The target is RNA 2',3'-cyclic phosphodiesterase from Gammaproteobacteria.

Target sequence: MKRLFFALWPDEAVRRQCTELAHRLLKAEDRSVNPGNLHVTLVFLGAVGDVLESAMVQAAGEMKKLQPVAIHFDELSFWRKPGIICLTSSNPDDKAMILAEHLSALVSSFGHSIDERSYRPHVTLIRKAKQSVQTEFEPIIWHSNTFCLVESCSAPGGVDYRVIRQWPLLG

Starting minibinder sequence: MKKYLSEEEFEEFKDKLEDLIEDPDELEYLAKDLERDEEARELVKRYFSEEELEKLGEHFGVPSGSSEGSYLSKIFSKFYEYYFD

Structure prediction before any mutation:
């Protein structure tokens, strides 16, 4: 089965801003996230079979009243135990929260189990971090006019995220 | 007394886990997948030897004697709890 999730994917400008910030934060033994893997997760699905994948793709294409997302990432957060430094928002975007809620409901309607805690959008920049790093930075405004279905692929060089489908948020 | 991993040993296992998954939130879903998806079990065994998995089971207090899927699922659920509890 494929390991899938729904996400917001960055445009080139946002990807560049995140990559540049990650380079400023990077310490000797840390790992920056591959720019091609930068994203905001909406809903994790885990392993999904082909039949369920096809049904969810069709249902996602029928969603209505979706609006563009604009998240103001103005905080750097350090999660010590998993060793990640990520962007978070002091005031999360309601449209991102609503989108995540709608996608969760869609997935639940197919009987697929979702065990989701309170949703808080974030962008992981640094992995295997041993200490917090704080710096002044201009907030990164994450604009998305699409949402995606993404496959998590395991490869010898690490995890590779591949966008397999996209949908518009406001046509 | 239960045998716990040293801090250094645990950090080594954490490092391997962090090569297997990029986002620690994925751990909850990987744990569920280990019960129901042979490809997930094969993936975990590529990164962790049987001996390493037994050490993790002892460290987290996971009872042996379950199916392989159930045993692995409980180990990785404990990893998830460690990160977020």
């Amino acid at each position: 089965m494929k390991r899938l999730f729904f996400a917001l994917w960055p445009d080139e400008a946002v990807r560049r801003q995140c990559t540049e910030l990650a380079h400023r934060l990077l310490k000797a033994e840390d790992r920056s996230v591959n720019p091609g893997n930068l994203h905001v997760t909406l809903v994790f699905l885990g392993a999904v079979g082909d039949v369920l994948e096809s049904a969810m793709v069709q249902a996602a294409g029928e969603m209505k009243k979706l609006q563009p997302v604009a998240i103001h990432f103005d905080e750097l957060s350090f999660w010590r135990k998993p060793g990640i430094i990520c962007l978070t928002s002091s005031n999360p975007d309601d449209k991102a929260m609503i989108l995540a809620e709608h996608l969760s409901a869609l997935v639940s309607s197919f009987g697929h189990s979702i065990d989701e805690r309170s949703y808080r959008p974030h962008v992981t920049l640094i992995r295997k971090a041993k200490q917090s790093v704080q710096t002044e930075f201009e907030p990164i405004i994450w604009h998305s006019n699409t949402f995606c279905l993404v496959e998590s692929c395991s490869a010898p060089g690490g995890v590779d995220y591949r966008v397999i489908r996209q949908w518009p948020l406001l046509g | 007394m239960k045998k716990y991993l040293s801090e250094e040993e645990f950090e080594e296992f954490k490092d391997k886990l962090e090569d297997l998954i990029e986002d620690p939130d994925e751990l909850e879903y990987l744990a569920k997948d280990l019960e129901r998806d042979e490809e997930a079990r094969e993936l975990v065994k590529r990164y962790f030897s049987e001996e390493e998995l037994e050490k993790l089971g002892e460290h987290f207090g996971v009872p042996s004697g379950s199916s392989e899927g159930s045993y692995l699922s409980k180990i990785f659920s404990k990893f998830y709890e460690y990160y977020f509890d």

All structures and effects described here were predicted by computation, and none was measured in the laboratory.

The first variant, Glu39Asp in the binder's third helix, was expected to make little difference. The shorter acid kept the hydrogen bond to the backbone of target Met1, and the starting design remained the running best.

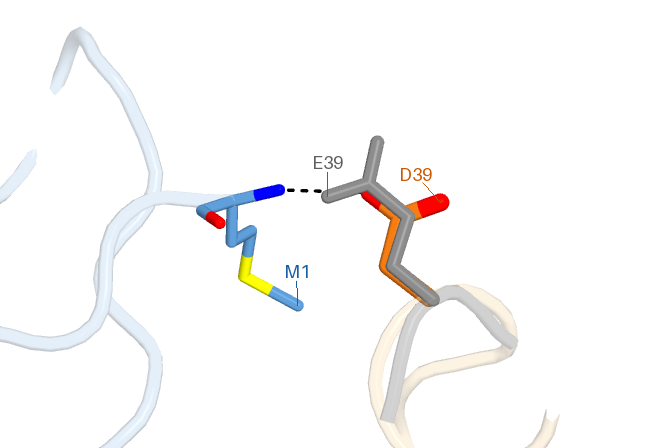
Glu39Asp beside target Met1, with the old side chain gray, the new one orange and target residues blue. Dashes in these pictures mark polar contacts in a single prediction; some don't hold up in repeat predictions, and the text doesn't count them.

Tyr82Asp, in the fifth helix, was expected to hurt. The tyrosine had rested against target Lys81 and hydrogen-bonded to it through its own backbone. Aspartate only grazed that lysine despite their opposite charges, and binder Tyr83 lost its contact there too.

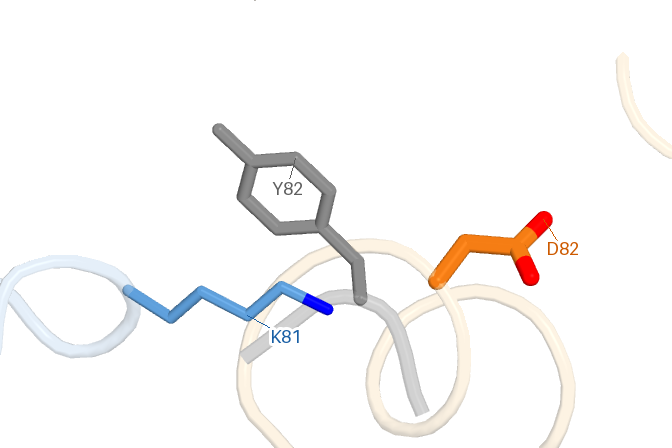
Tyr82Asp beside target Lys81.

Glu22Asp, in the loop between the first two helices, was also expected to hurt. Glutamate had hydrogen-bonded to target Asn37 and lain against Arg127, Val159 and Tyr161. Aspartate gained a salt bridge to Arg127 but no longer reached Asn37, and the backbones of binder residues 21 and 22 lost their hydrogen bonds to Arg127. Reach and loop placement probably mattered more than charge pairing.

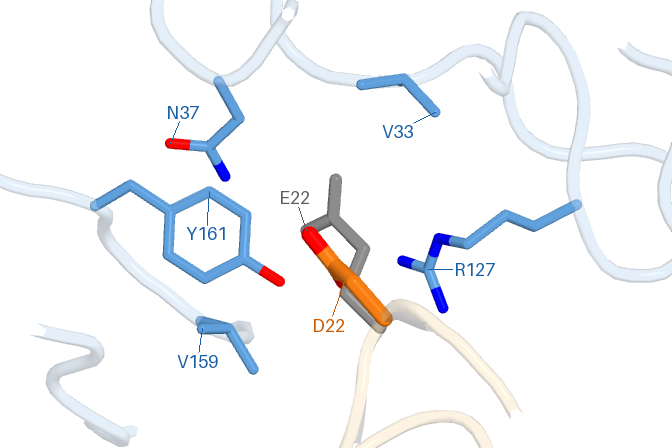
Glu22Asp among target Val33, Asn37, Arg127, Val159 and Tyr161.

Together, Lys14Asp/Glu22Leu/Leu43Gln/Phe84Trp were expected to hurt. Leu22 added contact with target Val33, but the bond to Asn37 and the loop's backbone bonds to Arg127 disappeared. In the first helix, Asp14 traded a bond to target Lys81 for a salt bridge to Lys128. Gln43 in the third helix loosened from target Ser154, and Trp84 in the fifth moved from target Arg117 to Trp79. No single change could be blamed.

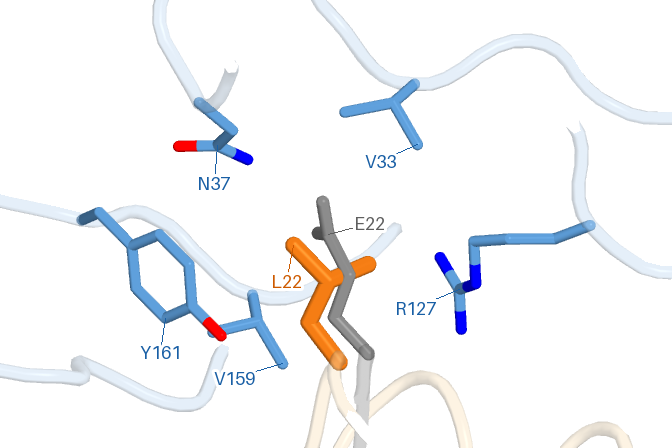
Glu22Leu among target Val33, Asn37, Arg127, Val159 and Tyr161.

With Asp19Gln, in the first helix, the change was expected to hurt. Aspartate had formed salt bridges with target Arg31 and Lys128, whereas neutral glutamine merely brushed the region from Ser154 to Val159. Binder Lys14 and Asp15 also lost contacts, suggesting that the helix had shifted.

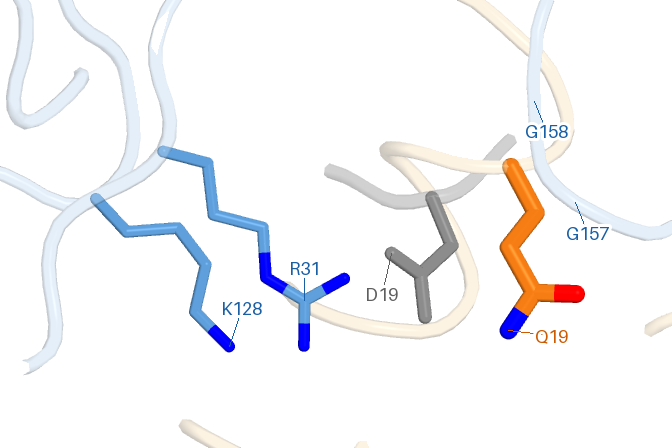
Asp19Gln with target Arg31, Lys128, Gly157 and Gly158.

Glu18Asn/Leu27Phe/Asp33Glu/Arg36Asn was expected to hurt badly. Glu18 in the first helix had bonded through its backbone to target Arg127. In the second helix, Asp33 and Arg36 had bonded to the backbone of target Ala47, while Leu27 had no stable contact. The variant could not be placed reliably on the target, so the cause stayed unclear.

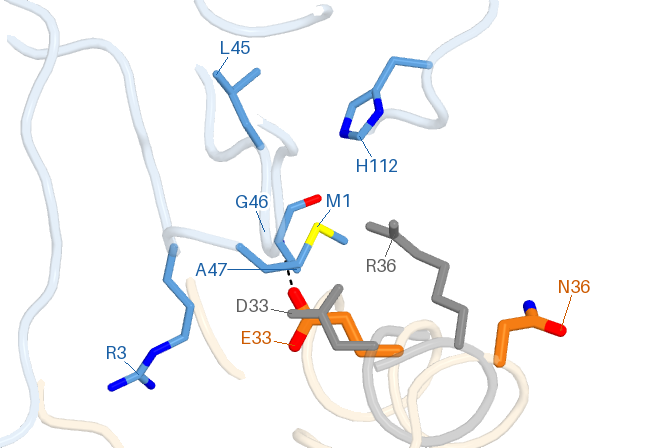
Asp33Glu and Arg36Asn near target Arg3, Gly46 and Ala47.

Little effect was expected from Tyr29Phe in the second helix. The ring stayed against target Phe44 and Gly46 and also met Leu45, Ile114 and Asp115. The hydroxyl therefore seemed dispensable, but the running best did not change.

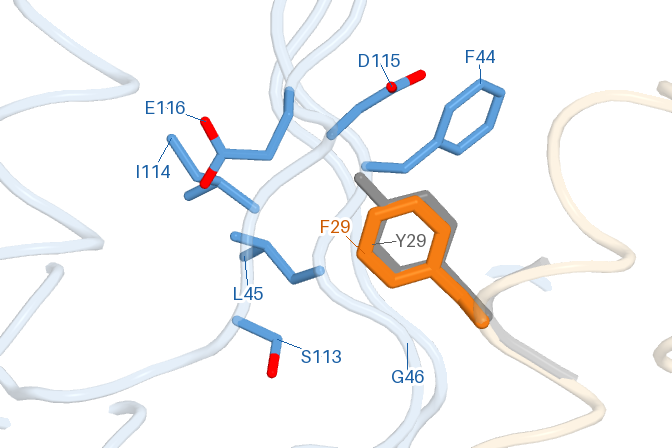
Tyr29Phe near target Phe44, Leu45, Gly46, Ile114 and Asp115.

Next door, Glu28Phe was expected to help. Glutamate had sat close to target Asp115, negative charge beside negative charge. Phenylalanine lay against Ile114 and Asp115 instead, while binder Tyr29 gained a hydrogen bond to the backbone of target Phe44 and binder Tyr80 gained one to Asp115. Relief of repulsion and added nonpolar contact probably both contributed. This variant became the running best.

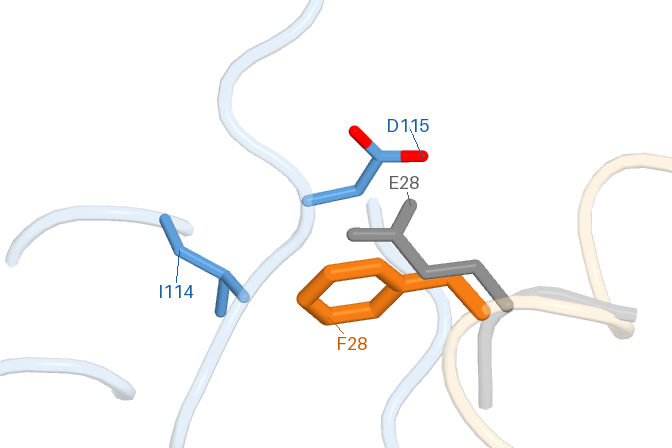
Glu28Phe beside target Ile114 and Asp115.

Glu18Asp, in the first helix, was expected neither to help nor to hurt, and it was not kept. Both acids touched target Lys128 and bonded to Arg127 through the binder's backbone, an interaction that need not depend on side-chain length.

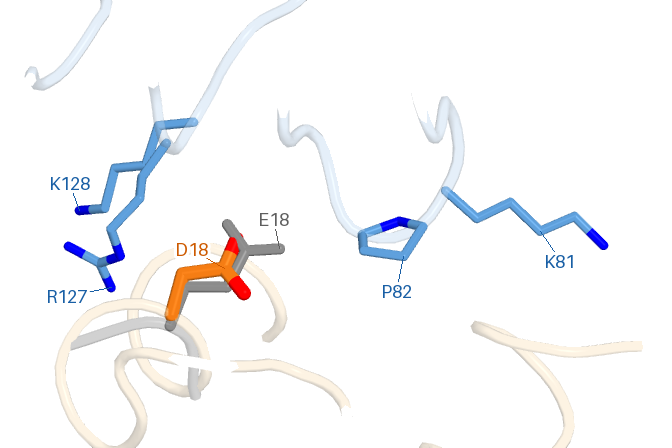
Glu18Asp near target Arg127 and Lys128.

For Lys32Arg, in the second helix, the expected effect was negligible. Lysine had leaned on target Ser113, and arginine hydrogen-bonded to His112 and the backbones of Leu45 and Ser113. However, binder Tyr29 lost contacts along target Phe44 to Gly46, which may have cancelled the gain. Lysine stayed.

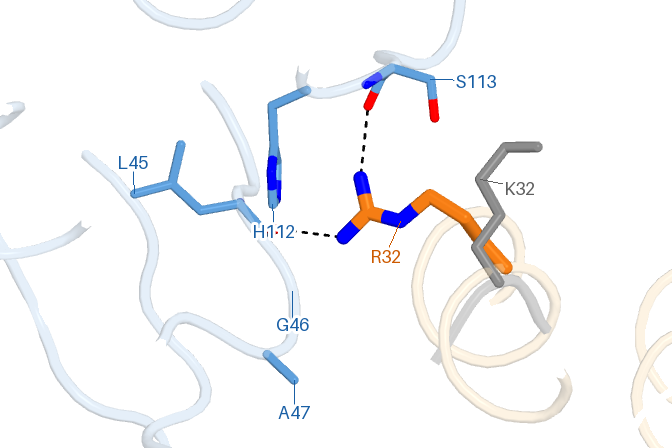
Lys32Arg near target Leu45, His112 and Ser113.

Leu30Asn, in the same helix, was expected to hurt severely. Leucine had only skimmed target Arg3, yet the variant had no dependable position on the target. The contacts did not explain this. Perhaps leucine supported the binder's own fold in a way that polar asparagine could not.

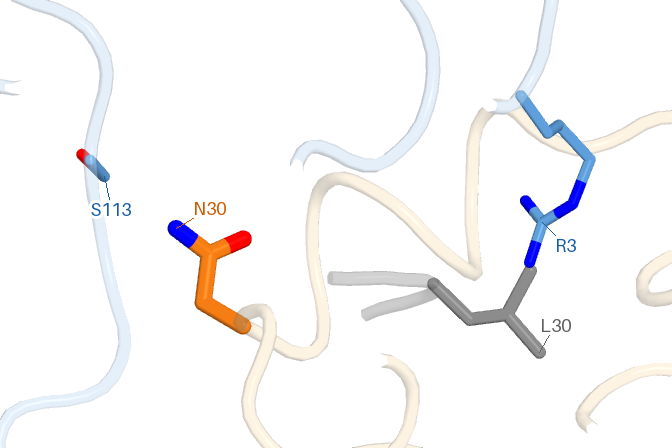
Leu30Asn, overlaid on the earlier design's pose, near target Arg3 and Ser113.

The combination Asp23Gly/Phe28Leu/Asp33Thr/Arg36Leu was expected to hurt a great deal. Gly23 in the loop gave up contact with target Phe44, and Leu28 no longer reached Ile114. Thr33 and Leu36 lost their bonds to the backbone of target Ala47, and the salt bridge from position 33 to target Arg3 went as well. Contacts thinned along the second helix, though the individual costs could not be separated.

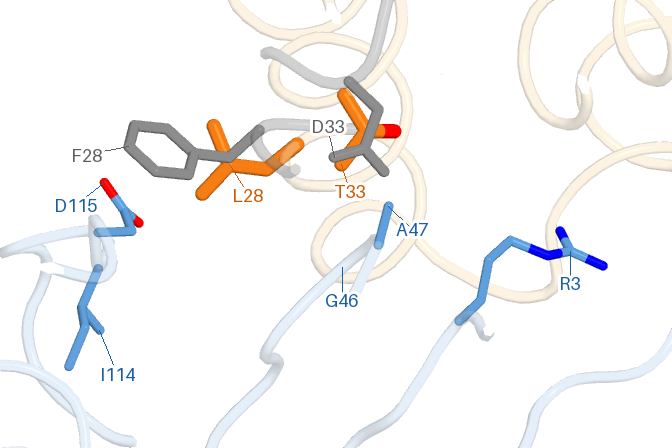
Asp33Thr and Phe28Leu near target Arg3, Gly46, Ala47, Ile114 and Asp115.

Glu11Val/Lys14Tyr/Asp15Asn/Glu22Asp was likewise expected to hurt greatly. In the first helix, Val11 lost a faint contact with target Lys130, Tyr14 bonded to the backbone of target Pro82 instead of Lys81, and Asn15 reduced a salt bridge with Lys128 to a hydrogen bond. Asp22 again lost the bond to target Asn37 and its backbone bond to Arg127. Having been unfavorable alone, it probably explained part of the decline.

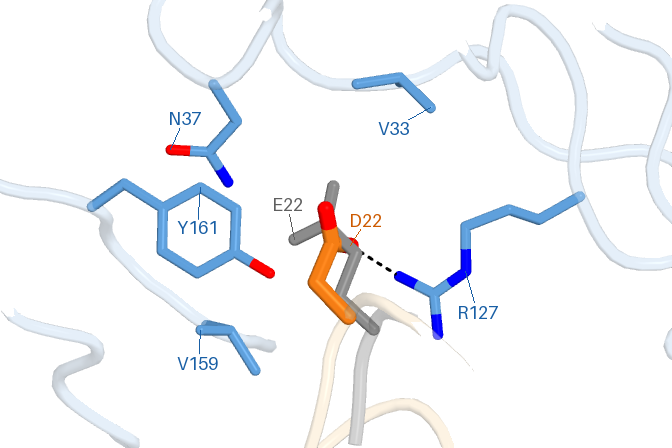
Glu22Asp among target Val33, Asn37, Arg127, Val159 and Tyr161.

Tyr82Phe, in the fifth helix, was expected to leave things much as they were, and it was not adopted. Phenylalanine no longer rested on target Lys81 but, unlike the earlier aspartate, kept the backbone hydrogen bond. An aromatic residue may help hold the main chain in position here.

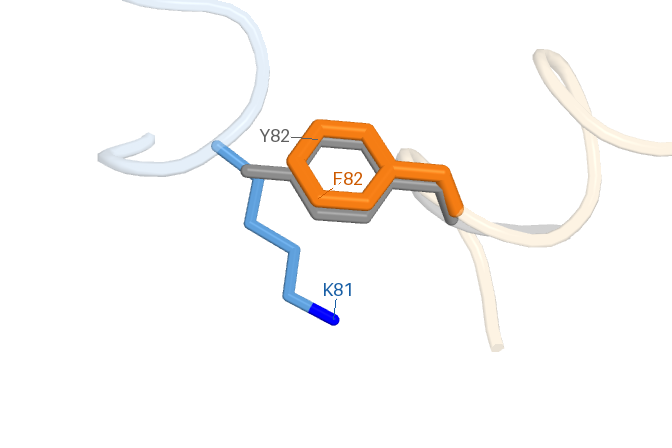
Tyr82Phe beside target Lys81.

Nor was Tyr80Asp, in that same helix, expected to matter much. Tyrosine had touched and hydrogen-bonded to target Asp115 and Arg117. Aspartate formed a salt bridge with Arg117 while binder Asp25 lost its own, apparently an even exchange. The running best kept its tyrosine.

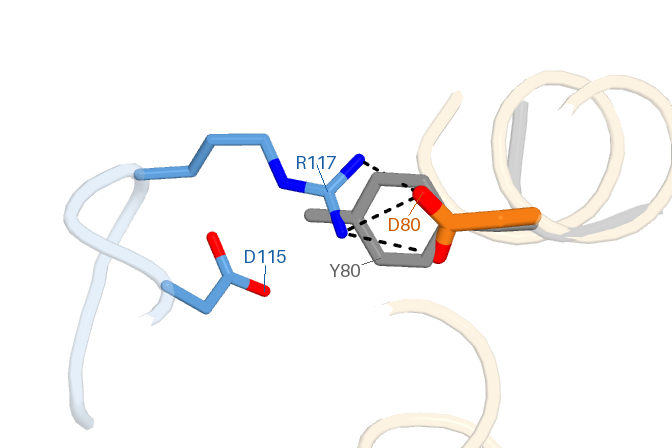
Tyr80Asp beside target Asp115 and Arg117.

Glu11Ala/Asp19Asn/Glu22Met/Asp23Glu was expected to help. In the first helix, Ala11 shed only the faint contact with target Lys130, and Asn19, unlike the earlier glutamine, still held Lys128, now by a hydrogen bond. In the loop, flexible Met22 gave up the bond to target Asn37 but spread across Val33, Asn37, Arg127, Val159 and Tyr161. It also kept the backbone bond to Arg127 that aspartate and leucine had lost. The longer Glu23 stayed on target Phe44, reached His39 and hydrogen-bonded to His122 and Thr124. The loop plausibly supplied the gain, although none of these changes was tested alone. All were carried forward.

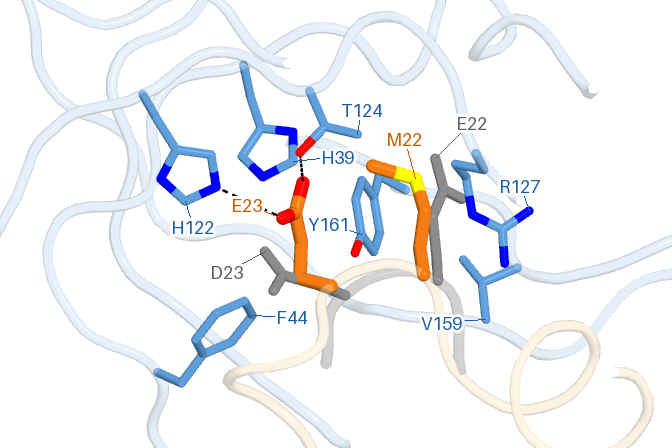
Glu22Met and Asp23Glu near target His39, Phe44, His122, Thr124, Arg127, Val159 and Tyr161.

The best design overall thus carried Glu11Ala/Asp19Asn/Glu22Met/Asp23Glu/Glu28Phe. It was expected to bind better than the start, and its interface was modelled with confidence.

Final sequence: MKKYLSEEEFAEFKDKLENLIMEPDELFYLAKDLERDEEARELVKRYFSEEELEKLGEHFGVPSGSSEGSYLSKIFSKFYEYYFD

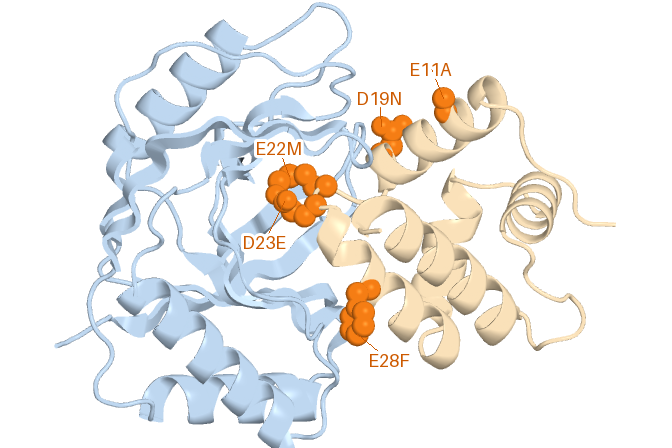
The final complex, with the target pale blue, the binder pale orange and the changed side chains as orange spheres.

For this target, the predictions favored an interface carried by the binder's first loop and second helix. At position 22 they favored a long, flexible side chain, methionine or glutamate, with the loop's backbone still bonded to target Arg127. The best design paired this with a glutamate at 23 that reached target His122 and Thr124. Aromatic rings suited positions 28 and 29, against target Ile114 and Phe44, and position 82, beside Lys81. The stronger designs also kept Asp15 and a short polar residue at 19 facing target Lys128, along with Asp33 and Arg36 bonded to the backbone of Ala47.

The predictions argued against an acid at binder position 28 beside target Asp115, aspartate at 22 or 82, glutamine at 19, and asparagine in place of Leu30. A new salt bridge or hydrogen bond offered no expected benefit when neighboring contacts were lost in exchange.